Q: The target is an HTH araC/xylS-type domain-containing protein from Bacteroidales, and the binder is an antibody Fv.
Target sequence: MSTKQLYRKIKQYLGITPVEFIRQIRLRKAAQLLEQKKFTVSEVMYMVGFSSPGYFSKCFATQFGCTPRSFLERPEC
Starting design, the first parent: VH: QVQLEQSGAEVKKPGSSVKVSCKASGPTYDEYFVSWVRQAPGQGLEWMGRIMPSLGAINYAQKFQGRVTFTADKSTATSYMELRSLKSEDTAVYYCARADYSSRRNALGVWGLGTTVTVSS VL: DIVMTQSPLSLPVIPGEPASISCRSSQSLLSEFFKESLDWYLQKPGQSPQLLIYLVSNRASGVPDRFSGSGSGTDFTLTISRVEAEDVGVYYCLQNLGYRPGTFGGGTKLEIK

The predicted pose of the binder on its target:
Amino acid sequence: MSTKQLYRKIKQYLGITPVEFIRQIRLRKAAQLLEQKKFTVSEVMYMVGFSSPGYFSKCFATQFGCTPRSFLERPEC
Amino acid sequence: QVQLEQSGAEVKKPGSSVKVSCKASGPTYDEYFVSWVRQAPGQGLEWMGRIMPSLGAINYAQKFQGRVTFTADKSTATSYMELRSLKSEDTAVYYCARADYSSRRNALGVWGLGTTVTVSS
Amino acid sequence: DIVMTQSPLSLPVIPGEPASISCRSSQSLLSEFFKESLDWYLQKPGQSPQLLIYLVSNRASGVPDRFSGSGSGTDFTLTISRVEAEDVGVYYCLQNLGYRPGTFGGGTKLEIK
Repeated sequence: MSTKQLYRKIKQYLGITPVEFIRQIRLRKAAQLLEQKKFTVSEVMYMVGFSSPGYFSKCFATQFGCTPRSFLERPEC
Repeated sequence: QVQLEQSGAEVKKPGSSVKVSCKASGPTYDEYFVSWVRQAPGQGLEWMGRIMPSLGAINYAQKFQGRVTFTADKSTATSYMELRSLKSEDTAVYYCARADYSSRRNALGVWGLGTTVTVSS
Repeated sequence: DIVMTQSPLSLPVIPGEPASISCRSSQSLLSEFFKESLDWYLQKPGQSPQLLIYLVSNRASGVPDRFSGSGSGTDFTLTISRVEAEDVGVYYCLQNLGYRPGTFGGGTKLEIK
């Protein structure tokens, strides 16, 4: 199966691009790290591969319905 | 308690667009979503999407993807919903809604009174 | 999108009697990080919707204790222990999880017999 065929199957079955899928995985990992209460929001951002605090917060809020700071304070948001 | 004031009723022709405003008054938080919900005559509620004005985080319902745009002006505490390429089936009451001040959940505790949009030739 | 199916579509009741409204989702609402985001709304005749129950079972401020919510996964229930005349209207469930678009159920019209 070619890389193009794999990406097309991800889009077909998941309804998202491979880039979006990877971002969702990274943001899920970010939430897991925040739940540990061992790291700051900035540390978690770096650990999961984001470099822009505004973009990280926007993507996290789009995926989880609250900001990383709100999630850290109250995981139920 | 926050209150949501919506713009007045509109009559539109097919093919045109409409922009409904939703102004918050009272205590507000920067990190809240404003949701848009519509209701066609005699029908149920239909979720259109939401925007977090502070970050520009947005979710659109699939049905409206590509036809609707949410914007916000933080300086006036006003959110906007623009629906393009109007059809007769877009005739509905359009609501904005958000969480109340005491809640940080995404439950819709505060609602505007609605804006009637009528699409007819 | 997640489809929310409500039943019954119409629910005539005698005042003082209990009522129960069902909401079923096409996919599980269980979340890795959050309690199930299943809310209940009432729209009384001529009014905007109002929140009754959030996160399956929590009553919103000012909602009488005769209203309760329960359920998990795909099956959720709103119960009114003793229906009063003021409870008439259309009841809607809403799922509103993060990266999933929110969806309302089709509504249940509660009427007095």
All structures and outcomes discussed here are computed predictions; none has been measured at the bench.

With each chain numbered sequentially, the first variant combines heavy-chain F33W with light-chain E32P/L97R. In the parent, F33 in CDR-H1 rests against the target's G65. E32 in CDR-L1 forms a salt bridge with the target's R28 and hydrogen-bonds to its Q32, while L97 in CDR-L3 has no steady contact. How does it fare?

A: It is predicted to improve binding, so all three replacements carry forward into a new parent. W33 now covers the target's A61 and G65 and hydrogen-bonds to the backbone of G65. P32 keeps only a hydrogen bond from its own backbone to the target's R28, and R97 just grazes L14 and Q63. The larger aromatic W33 may help, but the binder also shifts on the target, and no replacement is isolated.

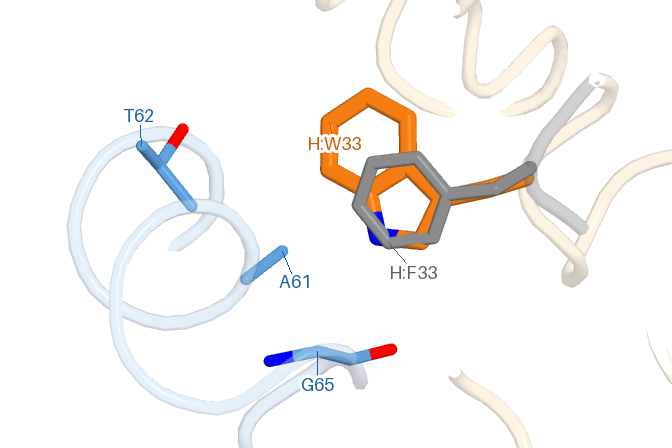
Heavy-chain F33W, with the old side chain in gray, the new one in orange and the target's A61, T62 and G65 in blue. Here and below, any dashes link polar atoms that lie close in one sampled model; a bond that most other predictions lack is treated as absent in the text.

Q: Next come light-chain F33W/Y99F/R100T. F33 in CDR-L1 now lies against the target's F21, Q24, I25 and R28. In CDR-L3, Y99 touches the target's I16, and R100 pairs with its E20 and hydrogen-bonds to the backbone of G15. What happens?

A: The variant is expected to be a far weaker binder, and the parent stands. Yet W33 finds the target's A31, F64 and F71 and hydrogen-bonds to E35, and F99 bonds backbone to backbone with Q63. T100 has no steady contact. The contacts alone don't explain so large a drop.

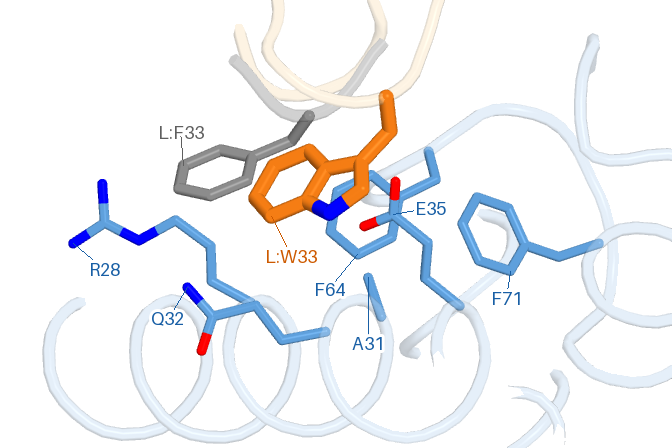
Light-chain F33W, with the old binder laid onto the new pose and the target's R28, A31, Q32, E35, F64 and F71.

Q: What about heavy-chain Y29F with light-chain L30G/R100P? Y29 in CDR-H1 and L30 in CDR-L1 have no steady contact with the target, while R100 still holds the target's E20 and the backbone of G15.

A: This one outperforms the parent in silico, and all three replacements are kept. None of the new residues touches the target steadily. The gain appears elsewhere: heavy-chain E31 now hydrogen-bonds to the target's T67, at both side chain and backbone. That may outweigh the lost R100 contacts, though which replacement matters is unresolved.

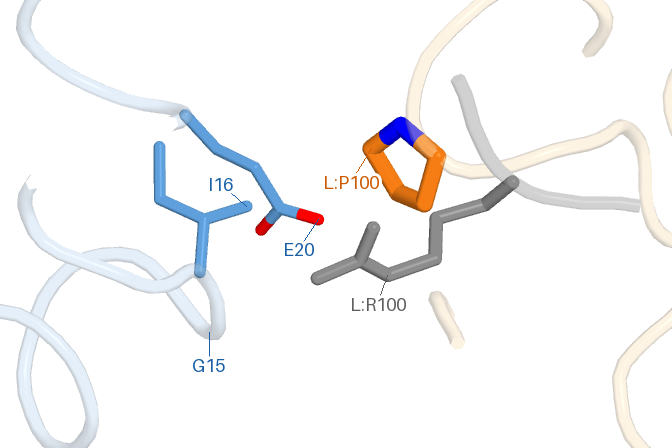
Light-chain R100P, beside the target's G15, I16 and E20.

Q: Consider heavy-chain L55Y/G56R with light-chain G98A. In CDR-H2, L55 covers the target's S57, K58 and T67, and G56 lightly meets K58. G98 in CDR-L3 grazes the target's T62.

A: The variant is much less likely to bind, by the model, and the parent remains. The model cannot place it reliably, so there are no new contacts to read. One plausible cost is R56, which would bring a positive charge close to the target's positive K58.

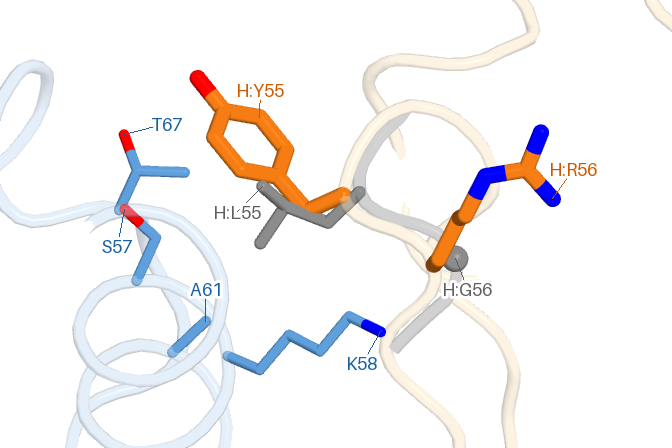
Heavy-chain L55Y and G56R, laid onto the parent's pose near the target's S57, K58, A61 and T67.

Q: And heavy-chain E31Y/R50Y with light-chain F33M? E31 hydrogen-bonds to the target's T67 and S70, R50 in CDR-H2 bonds to the backbone of T62, and F33 lies over F21, Q24, I25 and R28.

A: It underperforms the parent by a wide margin in silico and is set aside. No reliable pose emerges. All three old residues are well connected, so the blame can't be divided, but Y31 does remove the negative charge that E31 offers the target's hydroxyl groups.

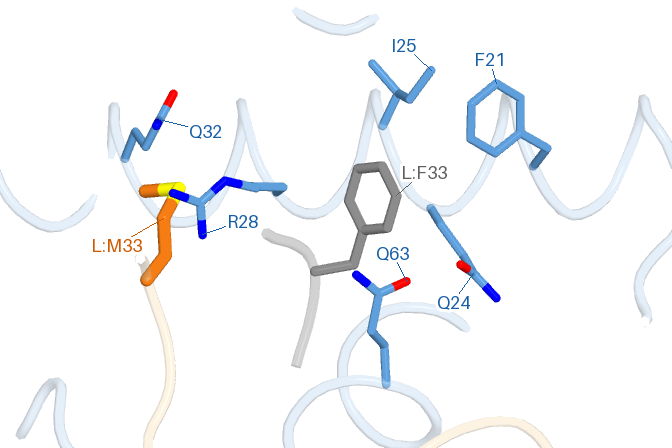
Light-chain F33M, laid onto the parent's pose with the target's F21, Q24, I25, R28, Q32 and Q63.

Q: Now heavy-chain V34T with light-chain K35G. V34 in CDR-H1 has no steady contact with the target, and K35 in CDR-L1 only brushes its E76.

A: The pair is expected to hurt badly, and the parent is unchanged. Again the model settles on no dependable placement. Glycine gives up a positive charge near the target's E76, but that contact was slight, so the size of the drop remains unexplained.

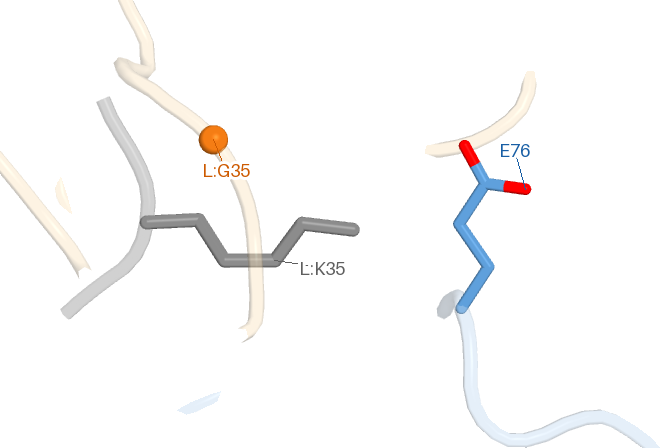
Light-chain K35G, laid onto the parent's pose near the target's E76.

Q: Suppose heavy-chain G56R/A57V join light-chain F33L. G56 grazes the target's K58, A57 in CDR-H2 rests on the same lysine, and F33 still covers F21, Q24, I25 and R28, with its backbone hydrogen-bonded to Q63.

A: The variant is predicted to impair binding, and the parent stays. R56 and V57 both remain near the target's K58, while L33 reaches only A31 and Q32. Leucine lacks phenylalanine's aromatic ring, which may account for part of the loss.

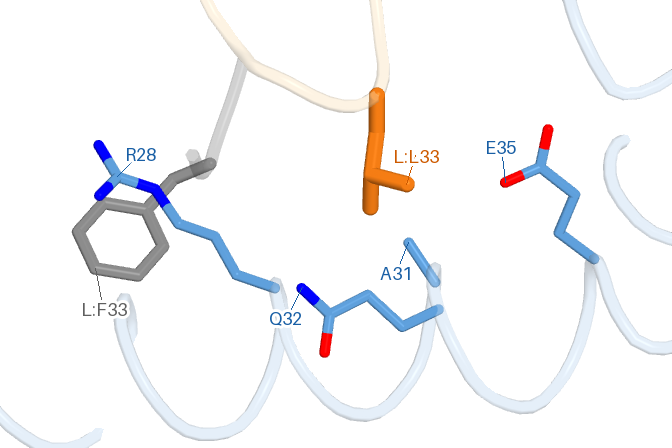
Light-chain F33L, with the old binder laid onto the new pose and the target's R28, A31, Q32 and E35.

Q: Heavy-chain L55F is next, with light-chain F33Y/L55E. Heavy-chain L55 covers the target's S57, K58 and T67. Light-chain F33 keeps the contacts just described, and light-chain L55 in CDR-L2 skims E76.

A: By the model, this variant is far less likely to bind than the parent, which is retained. Its placement is too uncertain to interpret. Light-chain E55 would set a negative charge near the target's negative E76, a likely penalty, though the other two replacements may contribute.

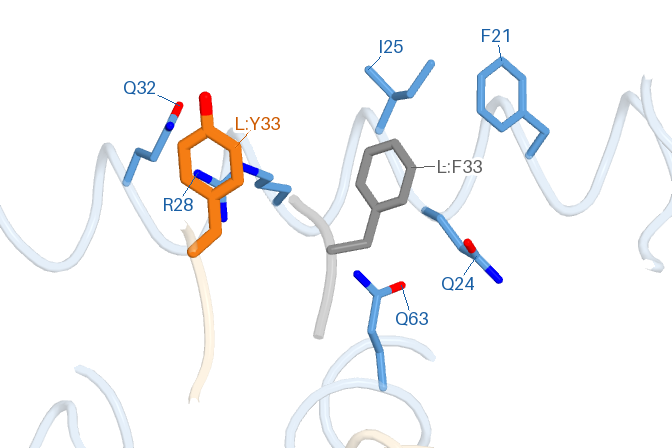
Light-chain F33Y, laid onto the parent's pose with the target's F21, Q24, I25, R28, Q32 and Q63.

Q: How about heavy-chain R50F with light-chain F34G/L55I? R50 hydrogen-bonds to the backbone of the target's T62, F34 in CDR-L1 touches Q24 and Q63, and light-chain L55 skims E76.

A: A much weaker binder is expected, so nothing carries forward. The interface can't be modelled with confidence. Glycine has no side chain to replace F34's contacts, which probably counts against it, but the three effects can't be separated.

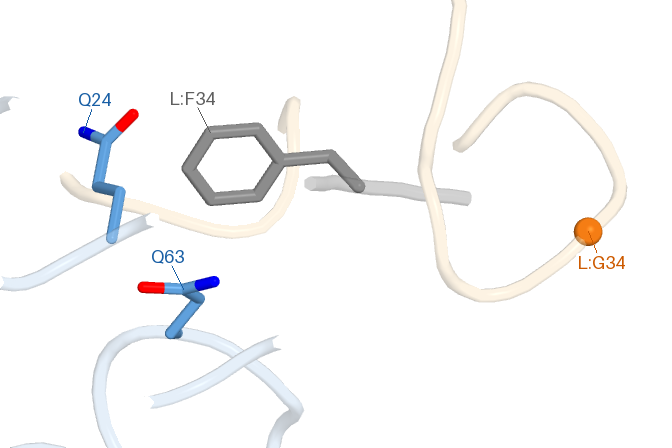
Light-chain F34G, laid onto the parent's pose near the target's Q24 and Q63.

Q: Try heavy-chain R50W/N59V with light-chain Y99N. R50 holds the backbone of the target's T62, N59 in CDR-H2 hydrogen-bonds to T62 itself, and Y99 now hydrogen-bonds to E20.

A: Binding is predicted to be severely impaired, and the parent holds its place. W50 moves onto the target's G65, V59 merely grazes T62, and N99 lightly meets T62 and Q63. Valine's nonpolar side chain can't restore N59's hydrogen bond, a likely part of the cost.

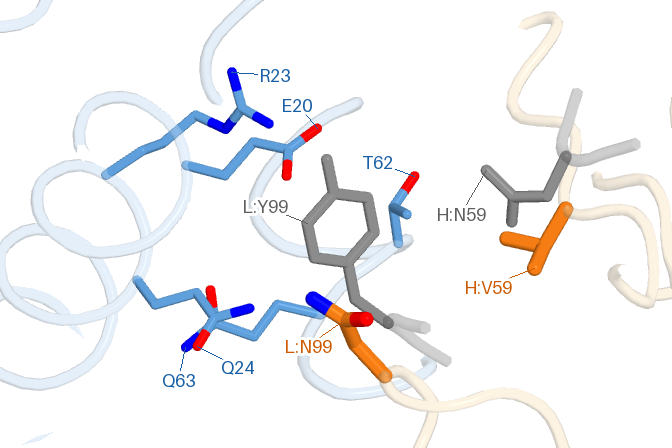
Light-chain Y99N and heavy-chain N59V, with the target's E20, R23, Q24, T62 and Q63.

Q: What of heavy-chain N106Y with light-chain Y99V? N106 in CDR-H3 lightly touches the target's G65, and Y99 hydrogen-bonds to E20.

A: The pair underperforms the parent heavily in silico and is dropped. Y106 actually gains ground, covering the target's G65 and hydrogen-bonding to the backbone of Q63. V99 only skims G15, and heavy-chain N59 loses its bond to T62. Valine can't hydrogen-bond to E20 through its side chain, which may matter here.

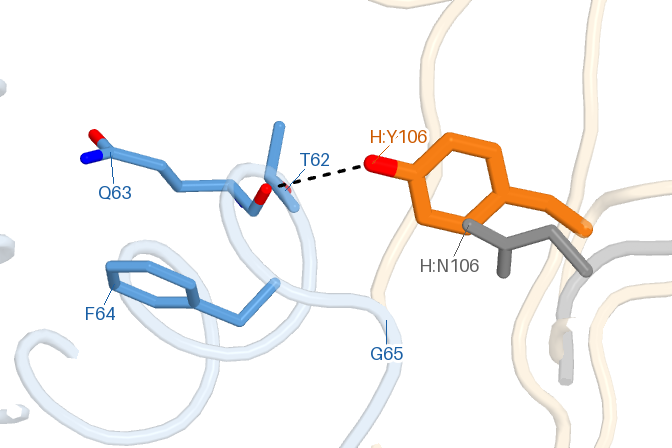
Heavy-chain N106Y, with the target's T62, Q63, F64 and G65.

Q: Then heavy-chain R105K with light-chain F34W/Y99L. R105 in CDR-H3 slightly touches the target's C77, F34 meets Q24 and Q63, and Y99 hydrogen-bonds to E20.

A: The variant is expected to be a weaker binder, leaving the parent in place. K105 gains a salt bridge with the target's E76, W34 keeps Q24 but not Q63, and L99 barely reaches Q24. As a nonpolar residue, leucine can't recover the tyrosine's bond to E20, one possible reason for the decline.

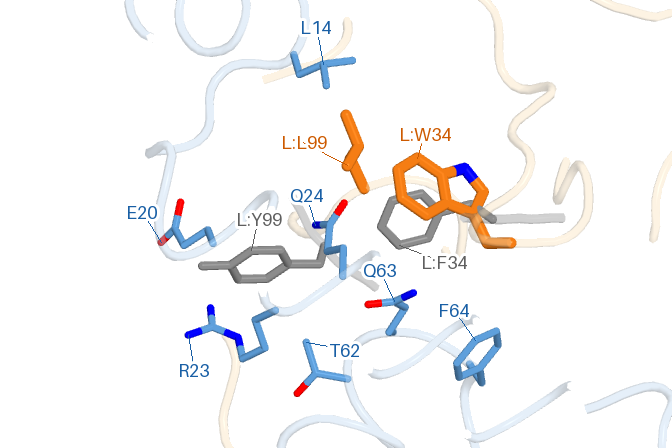
Light-chain Y99L and F34W, with the target's L14, E20, R23, Q24, T62, Q63 and F64.

Q: Light-chain P32L/G98R comes next. P32 offers its backbone to the target's R28, and G98 grazes T62. Does this pair help?

A: It is predicted to hurt, so the parent continues. L32 preserves the backbone hydrogen bond to the target's R28, and R98 adds one to the backbone of L14. Nothing in these contacts accounts for the loss.

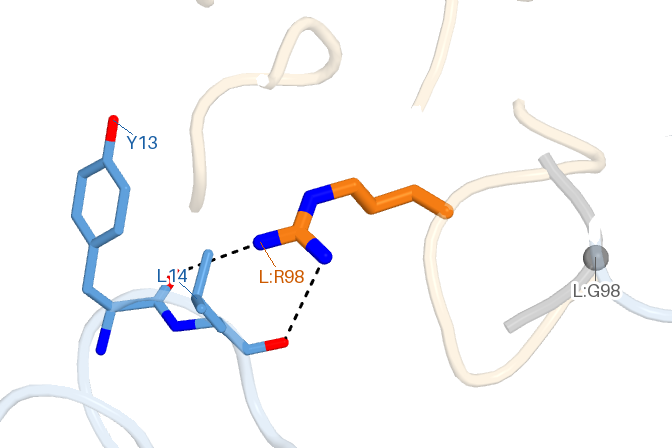
Light-chain G98R, with the old binder laid onto the new pose near the target's Y13 and L14.

Q: Now heavy-chain N59E with light-chain P32Y/F33P. N59 hydrogen-bonds to the target's T62, P32 bonds through its backbone to R28, and F33 covers F21, Q24, I25 and R28.

A: The model makes this variant much less likely to bind, and the parent survives. No trustworthy pose is available. Proline removes the aromatic ring at position 33, a probable cost, although the other replacements could also be harmful.

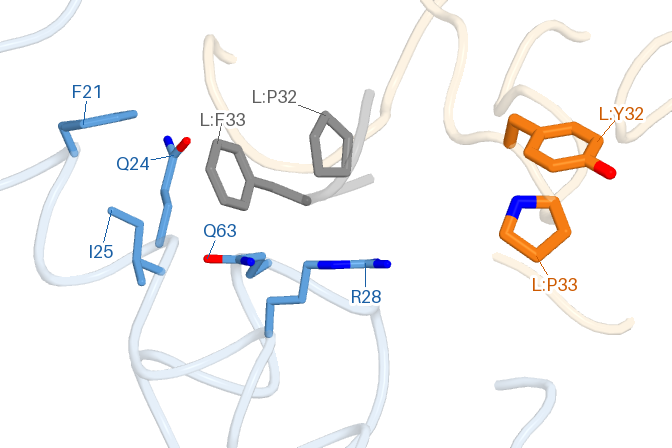
Light-chain F33P and P32Y, laid onto the parent's pose with the target's F21, Q24, I25, R28 and Q63.

Q: What does light-chain P32E/G98A do? As before, P32 has its backbone bond to the target's R28, and G98 grazes T62.

A: It is expected to help, and both replacements enter the new parent. E32 forms a salt bridge with the target's R28 and hydrogen-bonds to Q32, while A98 has no steady contact. The pairing of opposite charges is a natural explanation, though the pose shifts too and G98A isn't tested separately.

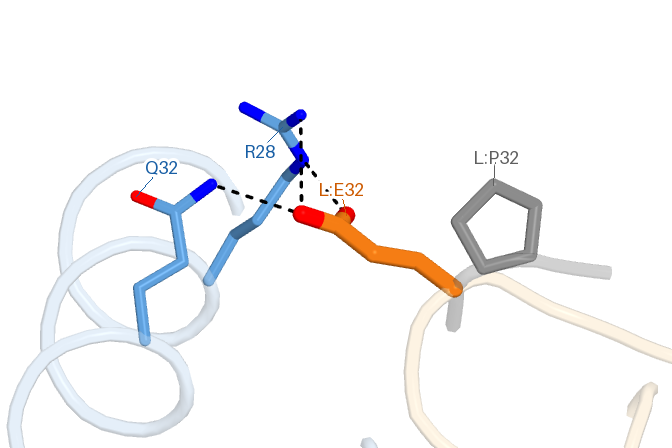
Light-chain P32E, with the old binder laid onto the new pose near the target's R28 and Q32.

Q: Consider heavy-chain I58V with light-chain E32P/R97S. I58 in CDR-H2 grazes the target's T62, E32 holds R28 and Q32, and R97 now hydrogen-bonds to the backbone of C77.

A: The variant is predicted to bind far less well, and the parent is kept. P32 only skims the target's R28, while V58 and S97 make no steady contact. Light-chain F33 also loses F64 and F71. Uncharged proline can't pair with R28, a likely contributor.

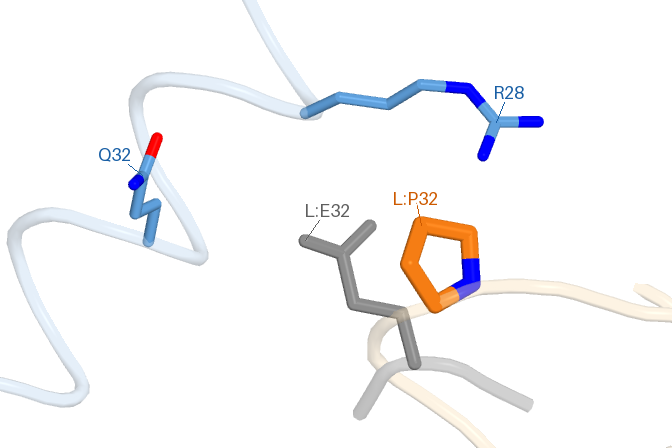
Light-chain E32P, beside the target's R28 and Q32.

Q: And heavy-chain A57F with light-chain E32P/R97A? A57 lightly touches the target's K58, A61 and T62, E32 holds R28 and Q32, and R97 bonds to the backbone of C77.

A: This variant falls well short of the parent in silico, and the parent stands. F57 spreads over the target's S57, K58 and A61, but heavy-chain M52 loses A61 and L55 loses S57 and K58. P32 has no steady contact, and A97 only grazes Q63. The bulky F57 may displace its neighbours, on top of the lost charges.

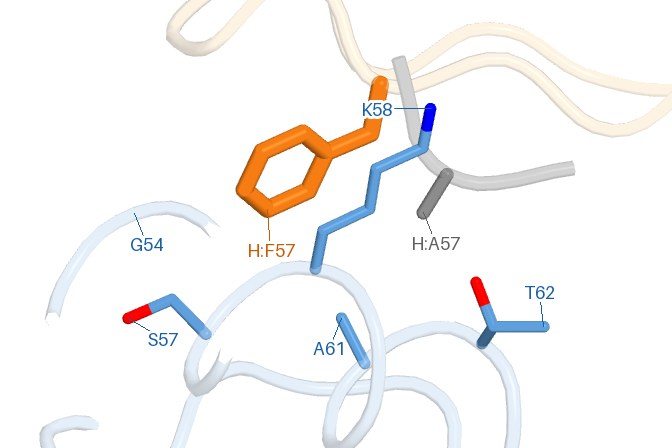
Heavy-chain A57F, with the target's G54, S57, K58, A61 and T62.

Q: Which design is best overall, and how does it differ from the start?

A: It is the parent formed by light-chain P32E/G98A, predicted to be a far stronger binder than the starting design. It carries heavy-chain Y29F/F33W and light-chain L30G/L97R/G98A/R100P, with light-chain E32 back as it began.
Final design: VH: QVQLEQSGAEVKKPGSSVKVSCKASGPTFDEYWVSWVRQAPGQGLEWMGRIMPSLGAINYAQKFQGRVTFTADKSTATSYMELRSLKSEDTAVYYCARADYSSRRNALGVWGLGTTVTVSS VL: DIVMTQSPLSLPVIPGEPASISCRSSQSLGSEFFKESLDWYLQKPGQSPQLLIYLVSNRASGVPDRFSGSGSGTDFTLTISRVEAEDVGVYYCLQNRAYPPGTFGGGTKLEIK

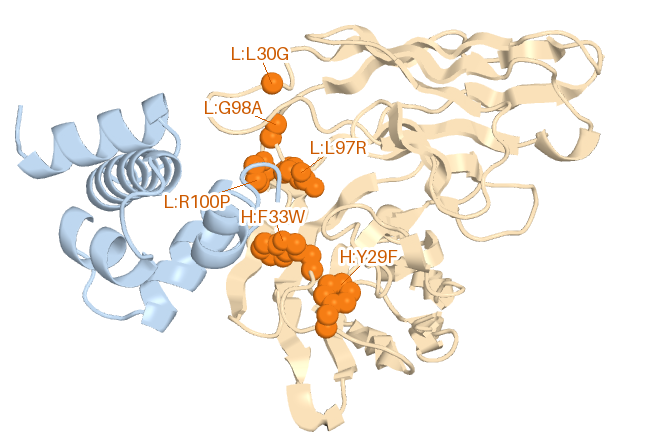
The whole final complex, with the target in pale blue, the binder in pale orange and the side chains that differ from the start as orange spheres.

Q: So what does this target want from a binder?

A: The predictions favor an acid at light-chain 32, facing the target's R28 and Q32, and an aromatic phenylalanine at light-chain 33, set among R28, A31, Q32, E35, F64 and F71. W, M, L, Y and P at position 33 all appear in weaker variants, though always with other replacements. F34 beside it covers F64, F71 and C77, and R97 reaches the backbone of C77.

On the heavy chain, they favor a hydrogen-bonding acid at 31 for the target's T67 and S70, a large aromatic at 33 for A61 and G65, and a compact nonpolar leucine at 55 against S57 and K58. N59 supplies a polar side chain to the backbone of T62, and R105 reaches S70.

What to avoid is less certain, because replacements were always combined. The predictions advise against arginine at heavy-chain 56, near the target's K58, and against bulk at heavy-chain 57. They also disfavor aromatics in place of heavy-chain R50, even though its bond to T62 is absent from the final pose. New contacts alone are a poor guide: several variants gain them and are still expected to bind less well.